Biochemist: The target is the beta-like region of a DNA polymerase from Methanospirillum, and the binder is a nanobody.

Target sequence: MNRDQEGFSSDEKVIFNVIYSYASQIQEKYGEKIKRVILFGSWARGEGNSGSDVDLLVITSKLPIKSKIDIIGTACSFFTKTNVYLSIKVFSEDEFEQERDFSFIKTVIMEGKQIA

Starting nanobody: QVQLQESGGGTVQPGGSLKLSCSAAPEDTPSIVVMGWFRQAPGQEREFVAGIILAVGTTYYADSVKGRFTISRDNAMNAVYLQMNSVKAEDTAVYYCAAKLPGFVRIRSLKYDYWGQGTQVTVSS

Computed backbone of the complex, before any changes:
């Protein structure tokens, strides 16, 4: 894997650009209600490749269900434009804390990289 | 350091049109997430005009310019443009191009990472 001065391969640069573009779009729409965006899964472990989904956990304040669906659905327009599949899960802060000891959230805590 | 080069400023009559350009070096473009146009009139704070998320082309506008100004990008994403139509005296300002690298930011905020030197737009009767 070739890396530039910033430690990124060309595939990693594309993936992180898409991740930050997605984060910027949802933050502009929902503002302070977007608390954290966490990359997990193969890309967080350094094992990602062109066939890997990009796994993101979006942690929010309380939101209506329609807003959660919109946050997840925004990923569809990104796939159409970028050919990068963003797999989005949305948790409120309370849900994240309540599930802290469960296997999914423990995995995110252990391997996750905070993007925003 | 990303270097931004603005061009296209000048004098234009009320109701007229002007197109501003901002380019970044090709090696810098893959790092840039958002590009924006801001403006500053004498004695005023710098204010957001328009922004674009380069990867997907989503655009944002200040209410004061919506319907009159259009932000766009080239296909290679080496440059962004601000088409200014139906200009008003209130549009007189120094216009700044700005770039946001990866990081969590509101597109309308002033927290962009790199700024151009600015180009003067003067709307004179």
């Amino acid at each position: 894997m070739n890396r530039d001065q910033e430690g990124f391969s060309s595939d990693e640069k594309v993936i992180f650009n898409v991740i930050y573009s997605y984060a910027s779009q949802i933050q502009e729409k929902y503002g302070e209600k977007i608390k954290r965006v966490i990359l997990f899964g193969s890309w967080a472990r350094g094992e990602g490749n062109s066939g890997s989904d990009v796994d993101l956990l979006v942690i929010t304040s309380k939101l209506p269900i329609k807003s959660k669906i919109d946050i997840i659905g925004t990923a569809c327009s990104f796939f159409t434009k970028t050919n990068v599949y963003l797999s989005i899960k949305v948790f409120s802060e309370d849900e994240f804390e309540q599930e802290r000891d469960f296997s999914f959230i423990k995995t995110v805590i252990m391997e996750g990289k905070q993007i925003a | 350091q990303v270097q931004l080069q603005e061009s296209g400023g000048g004098t234009v009559q009320p109701g007229g049109s002007l197109k501003l350009s901002c380019s970044a070096a090709p090696e810098d473009t893959p790092s840039i997430v958002v590009m924006g146009w801001f403006r500053q009139a004498p004695g005023q704070e710098r204010e957001f005009v328009a922004g674009i998320i380069l990867a997907v082309g989503t655009t944002y506008y200040a209410d004061s310019v919506k319907g009159r100004f259009t932000i766009s990008r080239d296909n290679a994403m080496n440059a962004v443009y601000l088409q200014m139509n139906s200009v008003k005296a209130e549009d007189t300002a120094v216009y700044y191009c700005a770039a946001k690298l990866p990081g969590f930011v509101r597109i309308r905020s002033l927290k962009y990472d790199y700024w151009g030197q600015g180009t003067q737009v003067t709307v004179s009767s």

Where does the nanobody sit?

Structural biologist: Mainly along the target helix bearing Asn17, Tyr20, Ser21, Gln25 and Glu28, and against nearby Phe78 and Lys81. All three CDR loops take part. Numbering runs sequentially along each chain, with no antibody scheme. The structures and binding outcomes are all computed, not measured.

Biochemist: Would the first mutation, I107L in CDR3, hurt how the nanobody sticks?

Structural biologist: No, it should help, actually. Like isoleucine, leucine rests against target Glu28 and makes a backbone hydrogen bond to it. Elsewhere, binder Ile53 gains contact with target Ser24, while binder Arg106 eases away from target Gly31. Moving the side chain's branch may let the loops settle better. This design becomes the reference, the best so far, on which the next mutations are made.

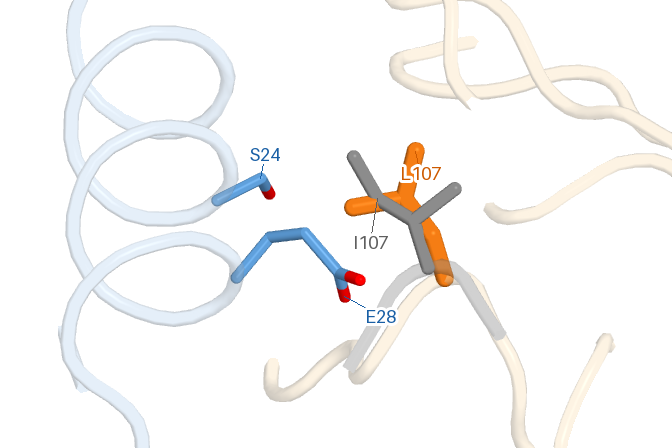
I107L beside target Ser24 and Glu28, with the old side chain gray, the new one orange and target residues blue. Throughout, dashed lines are the polar contacts of just the one model drawn; the text goes by what most predictions agree on, which may be fewer bonds.

Biochemist: What does Y60K in CDR2 do to binding?

Structural biologist: It is predicted to weaken binding greatly. The tyrosine lies against target Glu28, and with lysine the nanobody has no reliable placement. A positive charge looks attractive beside glutamate, but a flexible chain probably cannot replace the ring's broad surface.

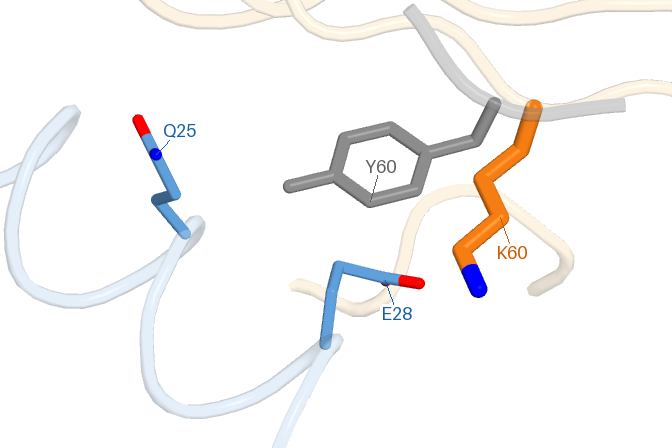
Y60K near target Gln25 and Glu28.

Biochemist: Give me a verdict on the predicted effect of V33N in CDR1.

Structural biologist: Decline, and a steep one. Valine sits against target Tyr20 and Ser21, whereas the asparagine variant yields no convincing complex. A polar amide is costly to strip of water, which may make it a poor substitute in this close packing.

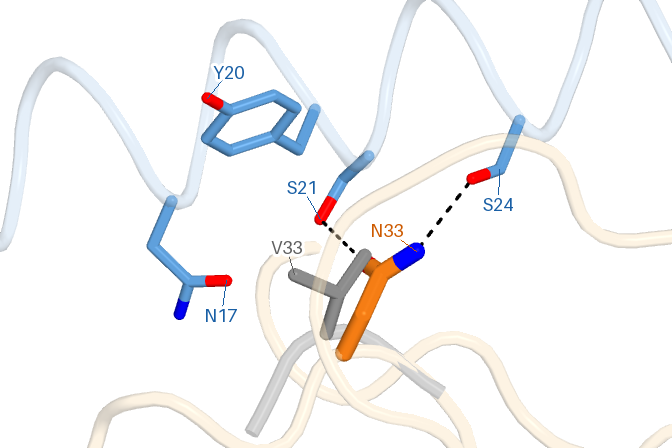
V33N among target Asn17, Tyr20, Ser21 and Ser24.

Biochemist: Can A55I in CDR2, together with G103A in CDR3, be regarded as beneficial?

Structural biologist: No, the pair is predicted to be detrimental. Binder Ala55 only brushes target Asn17, Ser21, Lys81 and Thr82, while isoleucine presses against Thr82. Binder position 103 grazes target Tyr20 with either residue. Binder Phe104 gains target Ala23, but binder Leu107 loses its packing against target Glu28. This round alone cannot say which mutation is responsible, and the reference stays.

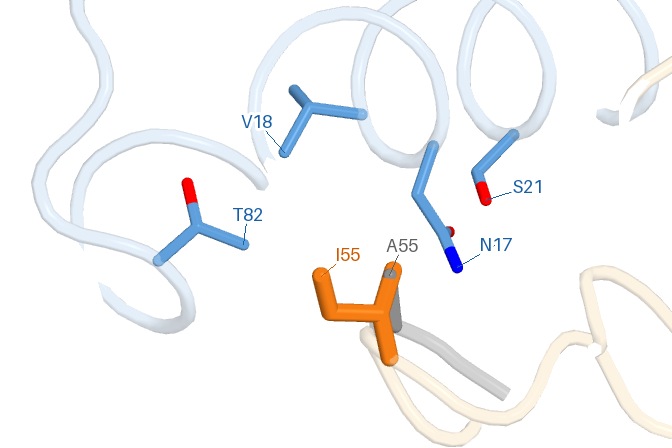
A55I with target Asn17, Val18, Ser21 and Thr82.

Biochemist: Would V56T in CDR2 hurt?

Structural biologist: Yes, it's predicted to hurt badly. Valine nestles against target Phe78 and Lys81, and with threonine the binding arrangement becomes uncertain. The two are nearly the same shape, with a hydroxyl replacing a methyl, so this patch appears to need a nonpolar partner.

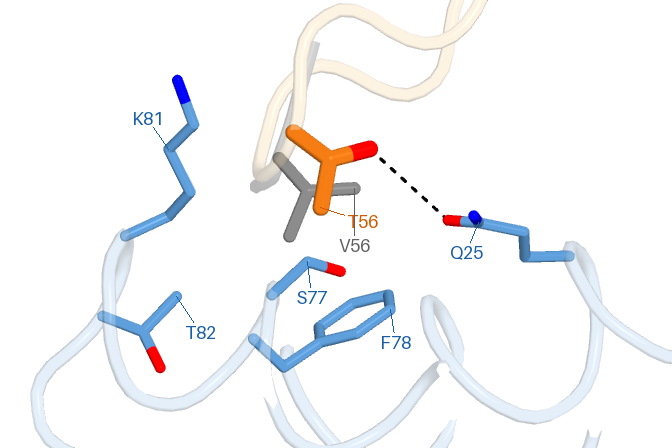
V56T near target Gln25, Ser77, Phe78, Lys81 and Thr82.

Biochemist: What do V33A in CDR1 and V105T in CDR3 do together?

Structural biologist: They sharply weaken predicted binding. In the reference, binder Val33 meets target Tyr20 and Ser21, and binder Val105 meets target Ser24. The variant cannot be placed with confidence. One mutation removes bulk and the other adds polarity, and either or both could be to blame.

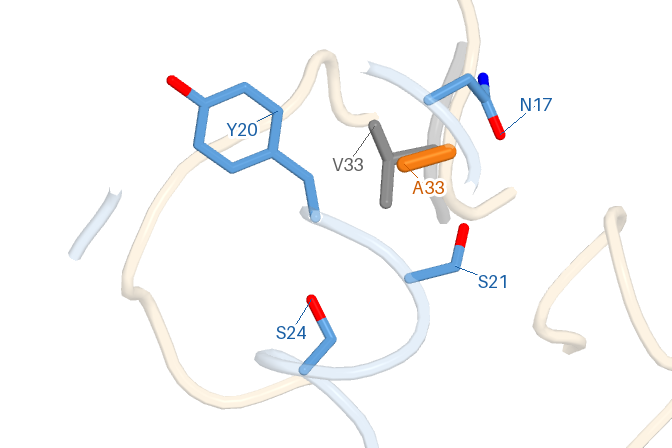
V33A beside target Asn17, Tyr20, Ser21 and Ser24.

Biochemist: What is expected from R108L in CDR3?

Structural biologist: Decline, by a wide margin. Arginine both lies against target Glu28 and forms a salt bridge with it. With leucine, no dependable complex emerges. It offers hydrocarbon without the charge or reach, which suggests that the ion pair matters.

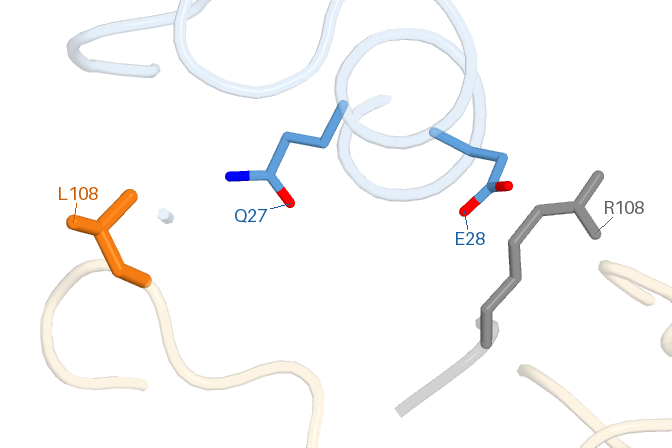
R108L laid onto the earlier design's pose, with target Gln27 and Glu28.

Biochemist: Can V105L be counted as beneficial?

Structural biologist: No, it is computed to be strongly detrimental. Valine fits against target Ser24, and leucine leaves the nanobody without a clear position. There may be too little room for a longer side chain so close to the helix.

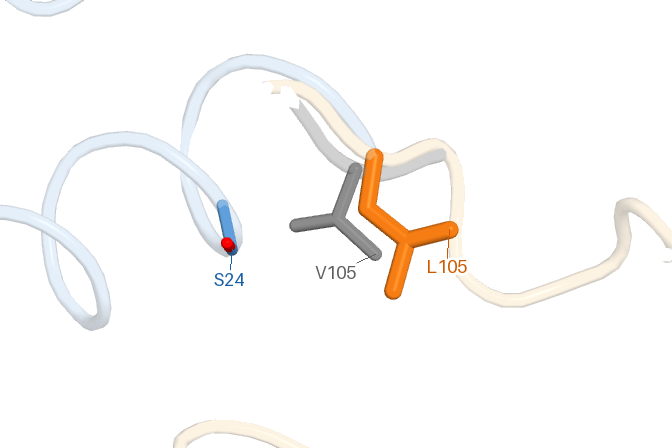
V105L next to target Ser24.

Biochemist: Would L107Y hurt the nanobody's grip?

Structural biologist: Yes, it's expected to hurt severely. Leucine supplies packing and a backbone hydrogen bond at target Glu28, while the tyrosine variant has no trustworthy fit. Since isoleucine and leucine are both accommodated, I infer that a large ring with a polar tip suits this spot less than a medium aliphatic chain. Leu107 stays.

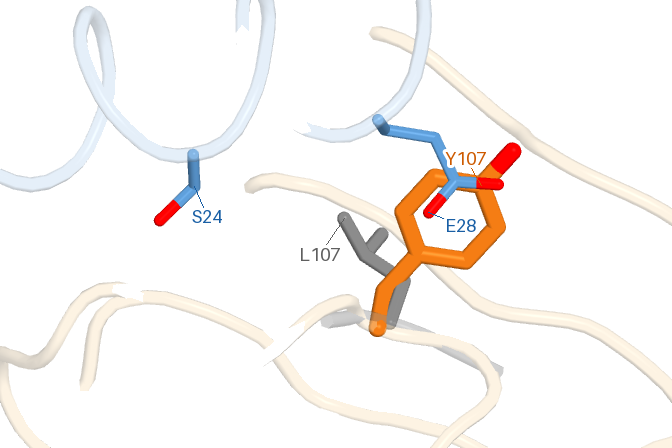
L107Y superimposed on the earlier design's pose, with target Ser24 and Glu28.

Biochemist: What does V105G do to binding?

Structural biologist: It weakens modelled binding. Valine's packing against target Ser24 gives way to a backbone hydrogen bond from glycine to target Gln27. That bond apparently doesn't repay the lost side chain and the extra loop flexibility, though the setback is milder than with leucine.

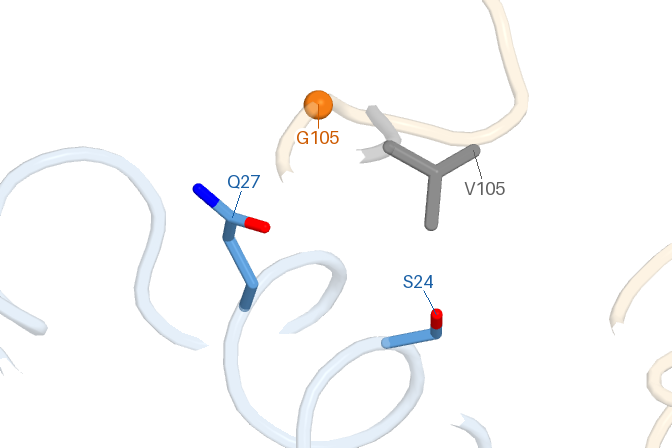
V105G with target Ser24 and Gln27.

Biochemist: A verdict on P102A combined with R108Q, both in CDR3?

Structural biologist: Decline, and the predicted drop is large. Binder Pro102 normally rests on target Tyr20, and binder Arg108 pairs with target Glu28. With both replaced, the placement is unreliable. Losing the charge would fit the R108L result, but the proline's share cannot be separated out.

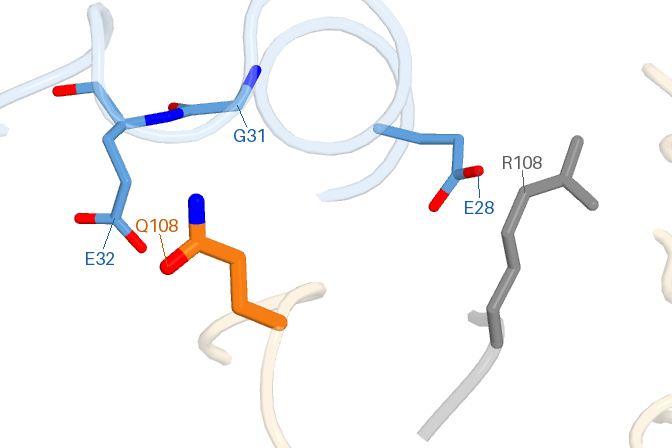
R108Q overlaid on the earlier design's pose, near target Glu28, Gly31 and Glu32.

Biochemist: Is R106N in CDR3 beneficial for engaging the target?

Structural biologist: No, it is predicted to be very detrimental. The arginine only skims target Gln27, Glu28, Gly31 and Glu32, yet asparagine gives no well-defined complex. Such light contacts don't explain the loss, although longer-range attraction to the two glutamates might contribute.

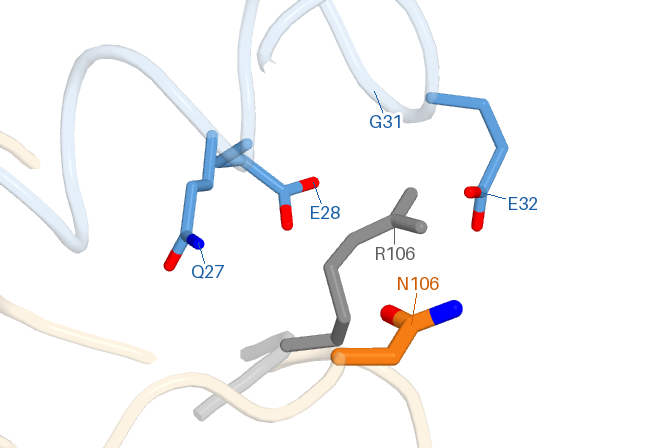
R106N laid onto the earlier design's pose, beside target Gln27, Glu28, Gly31 and Glu32.

Biochemist: Would V33S hurt?

Structural biologist: Yes, it's predicted to hurt, though less than asparagine. Valine's packing against target Tyr20 and Ser21 dwindles to faint contact with Asn17 and Ser21. Binder Ile32 loses its backbone hydrogen bond to target Asn17, and binder Pro102 comes off Tyr20. In exchange, binder Phe104 gains target Ala23 and Ser24, and binder Val105 makes a backbone hydrogen bond to Ser24. Valine's nonpolar bulk seems to keep its neighbours seated too.

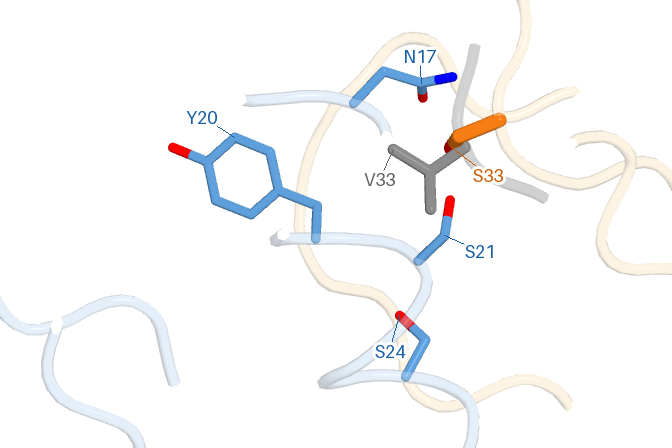
V33S among target Asn17, Tyr20, Ser21 and Ser24.

Biochemist: What does A55I do on its own?

Structural biologist: It strengthens predicted binding greatly. Where alanine hardly reaches the target, isoleucine sits against Thr82, with no contacts lost elsewhere. It probably fills spare space beside that threonine's methyl group. The earlier paired round used the same reference, so its loss points to G103A, at least alongside Ile55. Perhaps CDR3 needs glycine's backbone freedom there. The reference now carries I107L and A55I.

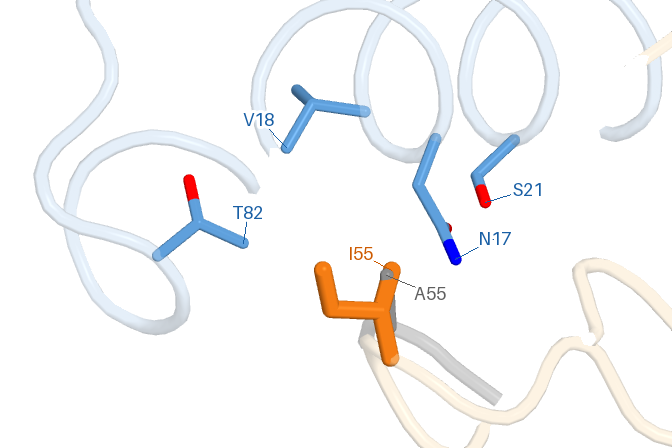
A55I beside target Asn17, Val18, Ser21 and Thr82.

Biochemist: And a verdict on P30F in CDR1 with P102F in CDR3?

Structural biologist: Improvement, by prediction. Binder Phe30 keeps the backbone hydrogen bond to target Asn17 and adds packing against target Val14. Binder Phe102 trades the proline's contact with target Tyr20 for target Phe8 and Phe16. Binder Asp28 also gains a salt bridge to target Lys13, and binder Ile55 now meets Asn17. The rings plausibly cover nonpolar surface beyond the prolines' reach, but neither can take sole credit. Both join the reference.

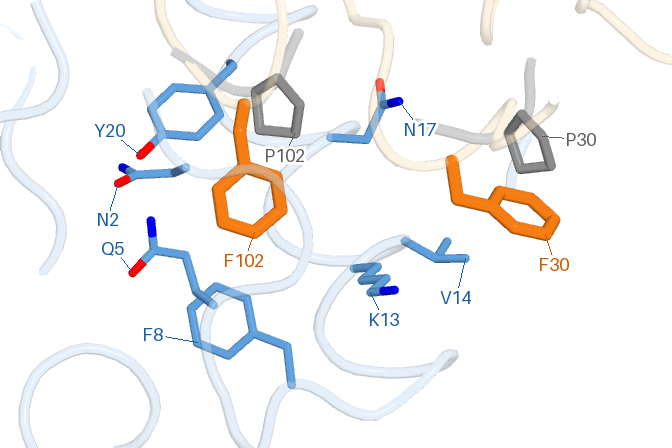
P30F and P102F with target Asn2, Gln5, Phe8, Lys13, Val14, Asn17 and Tyr20.

Biochemist: Which design comes out best overall?

Structural biologist: The one carrying P30F, A55I, P102F and I107L. Its predicted binding is far better than the starting nanobody's, and its interface is modelled with confidence.

Final nanobody: QVQLQESGGGTVQPGGSLKLSCSAAPEDTFSIVVMGWFRQAPGQEREFVAGIILIVGTTYYADSVKGRFTISRDNAMNAVYLQMNSVKAEDTAVYYCAAKLFGFVRLRSLKYDYWGQGTQVTVSS

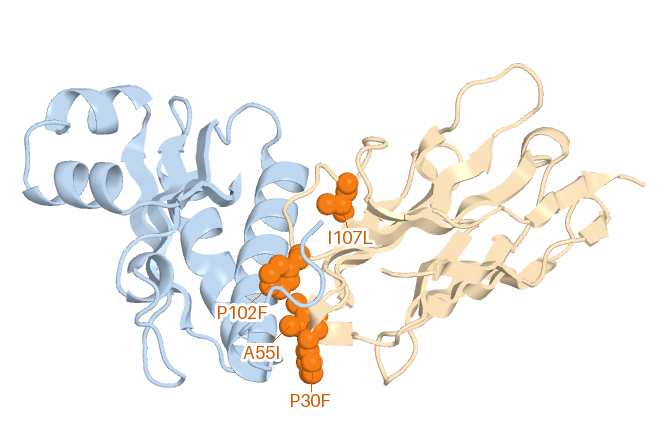
The whole final complex, with the target pale blue, the binder pale orange and the side chains that differ from the start as orange spheres.

Biochemist: So what does this target want from a binder?

Structural biologist: The predictions favor closely fitted nonpolar side chains along the helix. In the middle, that means binder Val33 against target Asn17, Tyr20 and Ser21, and binder Val105 beside target Ser24. Alongside, binder Ile55 meets target Thr82, and binder Val56 meets target Phe78 and Lys81. At one end, the binder's Phe30 and Phe102 are favored as a pair, covering target Val14, Phe8 and Phe16. At the other, target Glu28 is best served by the binder's aromatic Tyr60, aliphatic Leu107 and positive Arg108, with Arg106 nearby.

Binder Asp28, Ile32, Ile53, Thr58 and Phe104 also support the modelled interface, though no round tests them. The predictions argue against making the contact valines polar, lengthening or removing the side chain at binder position 105, putting tyrosine at 107 or lysine at 60, giving up Arg106 or Arg108, or pairing Ile55 with alanine at 103. They favor extra bulk where it reaches uncovered target surface and leaves the close fit elsewhere intact.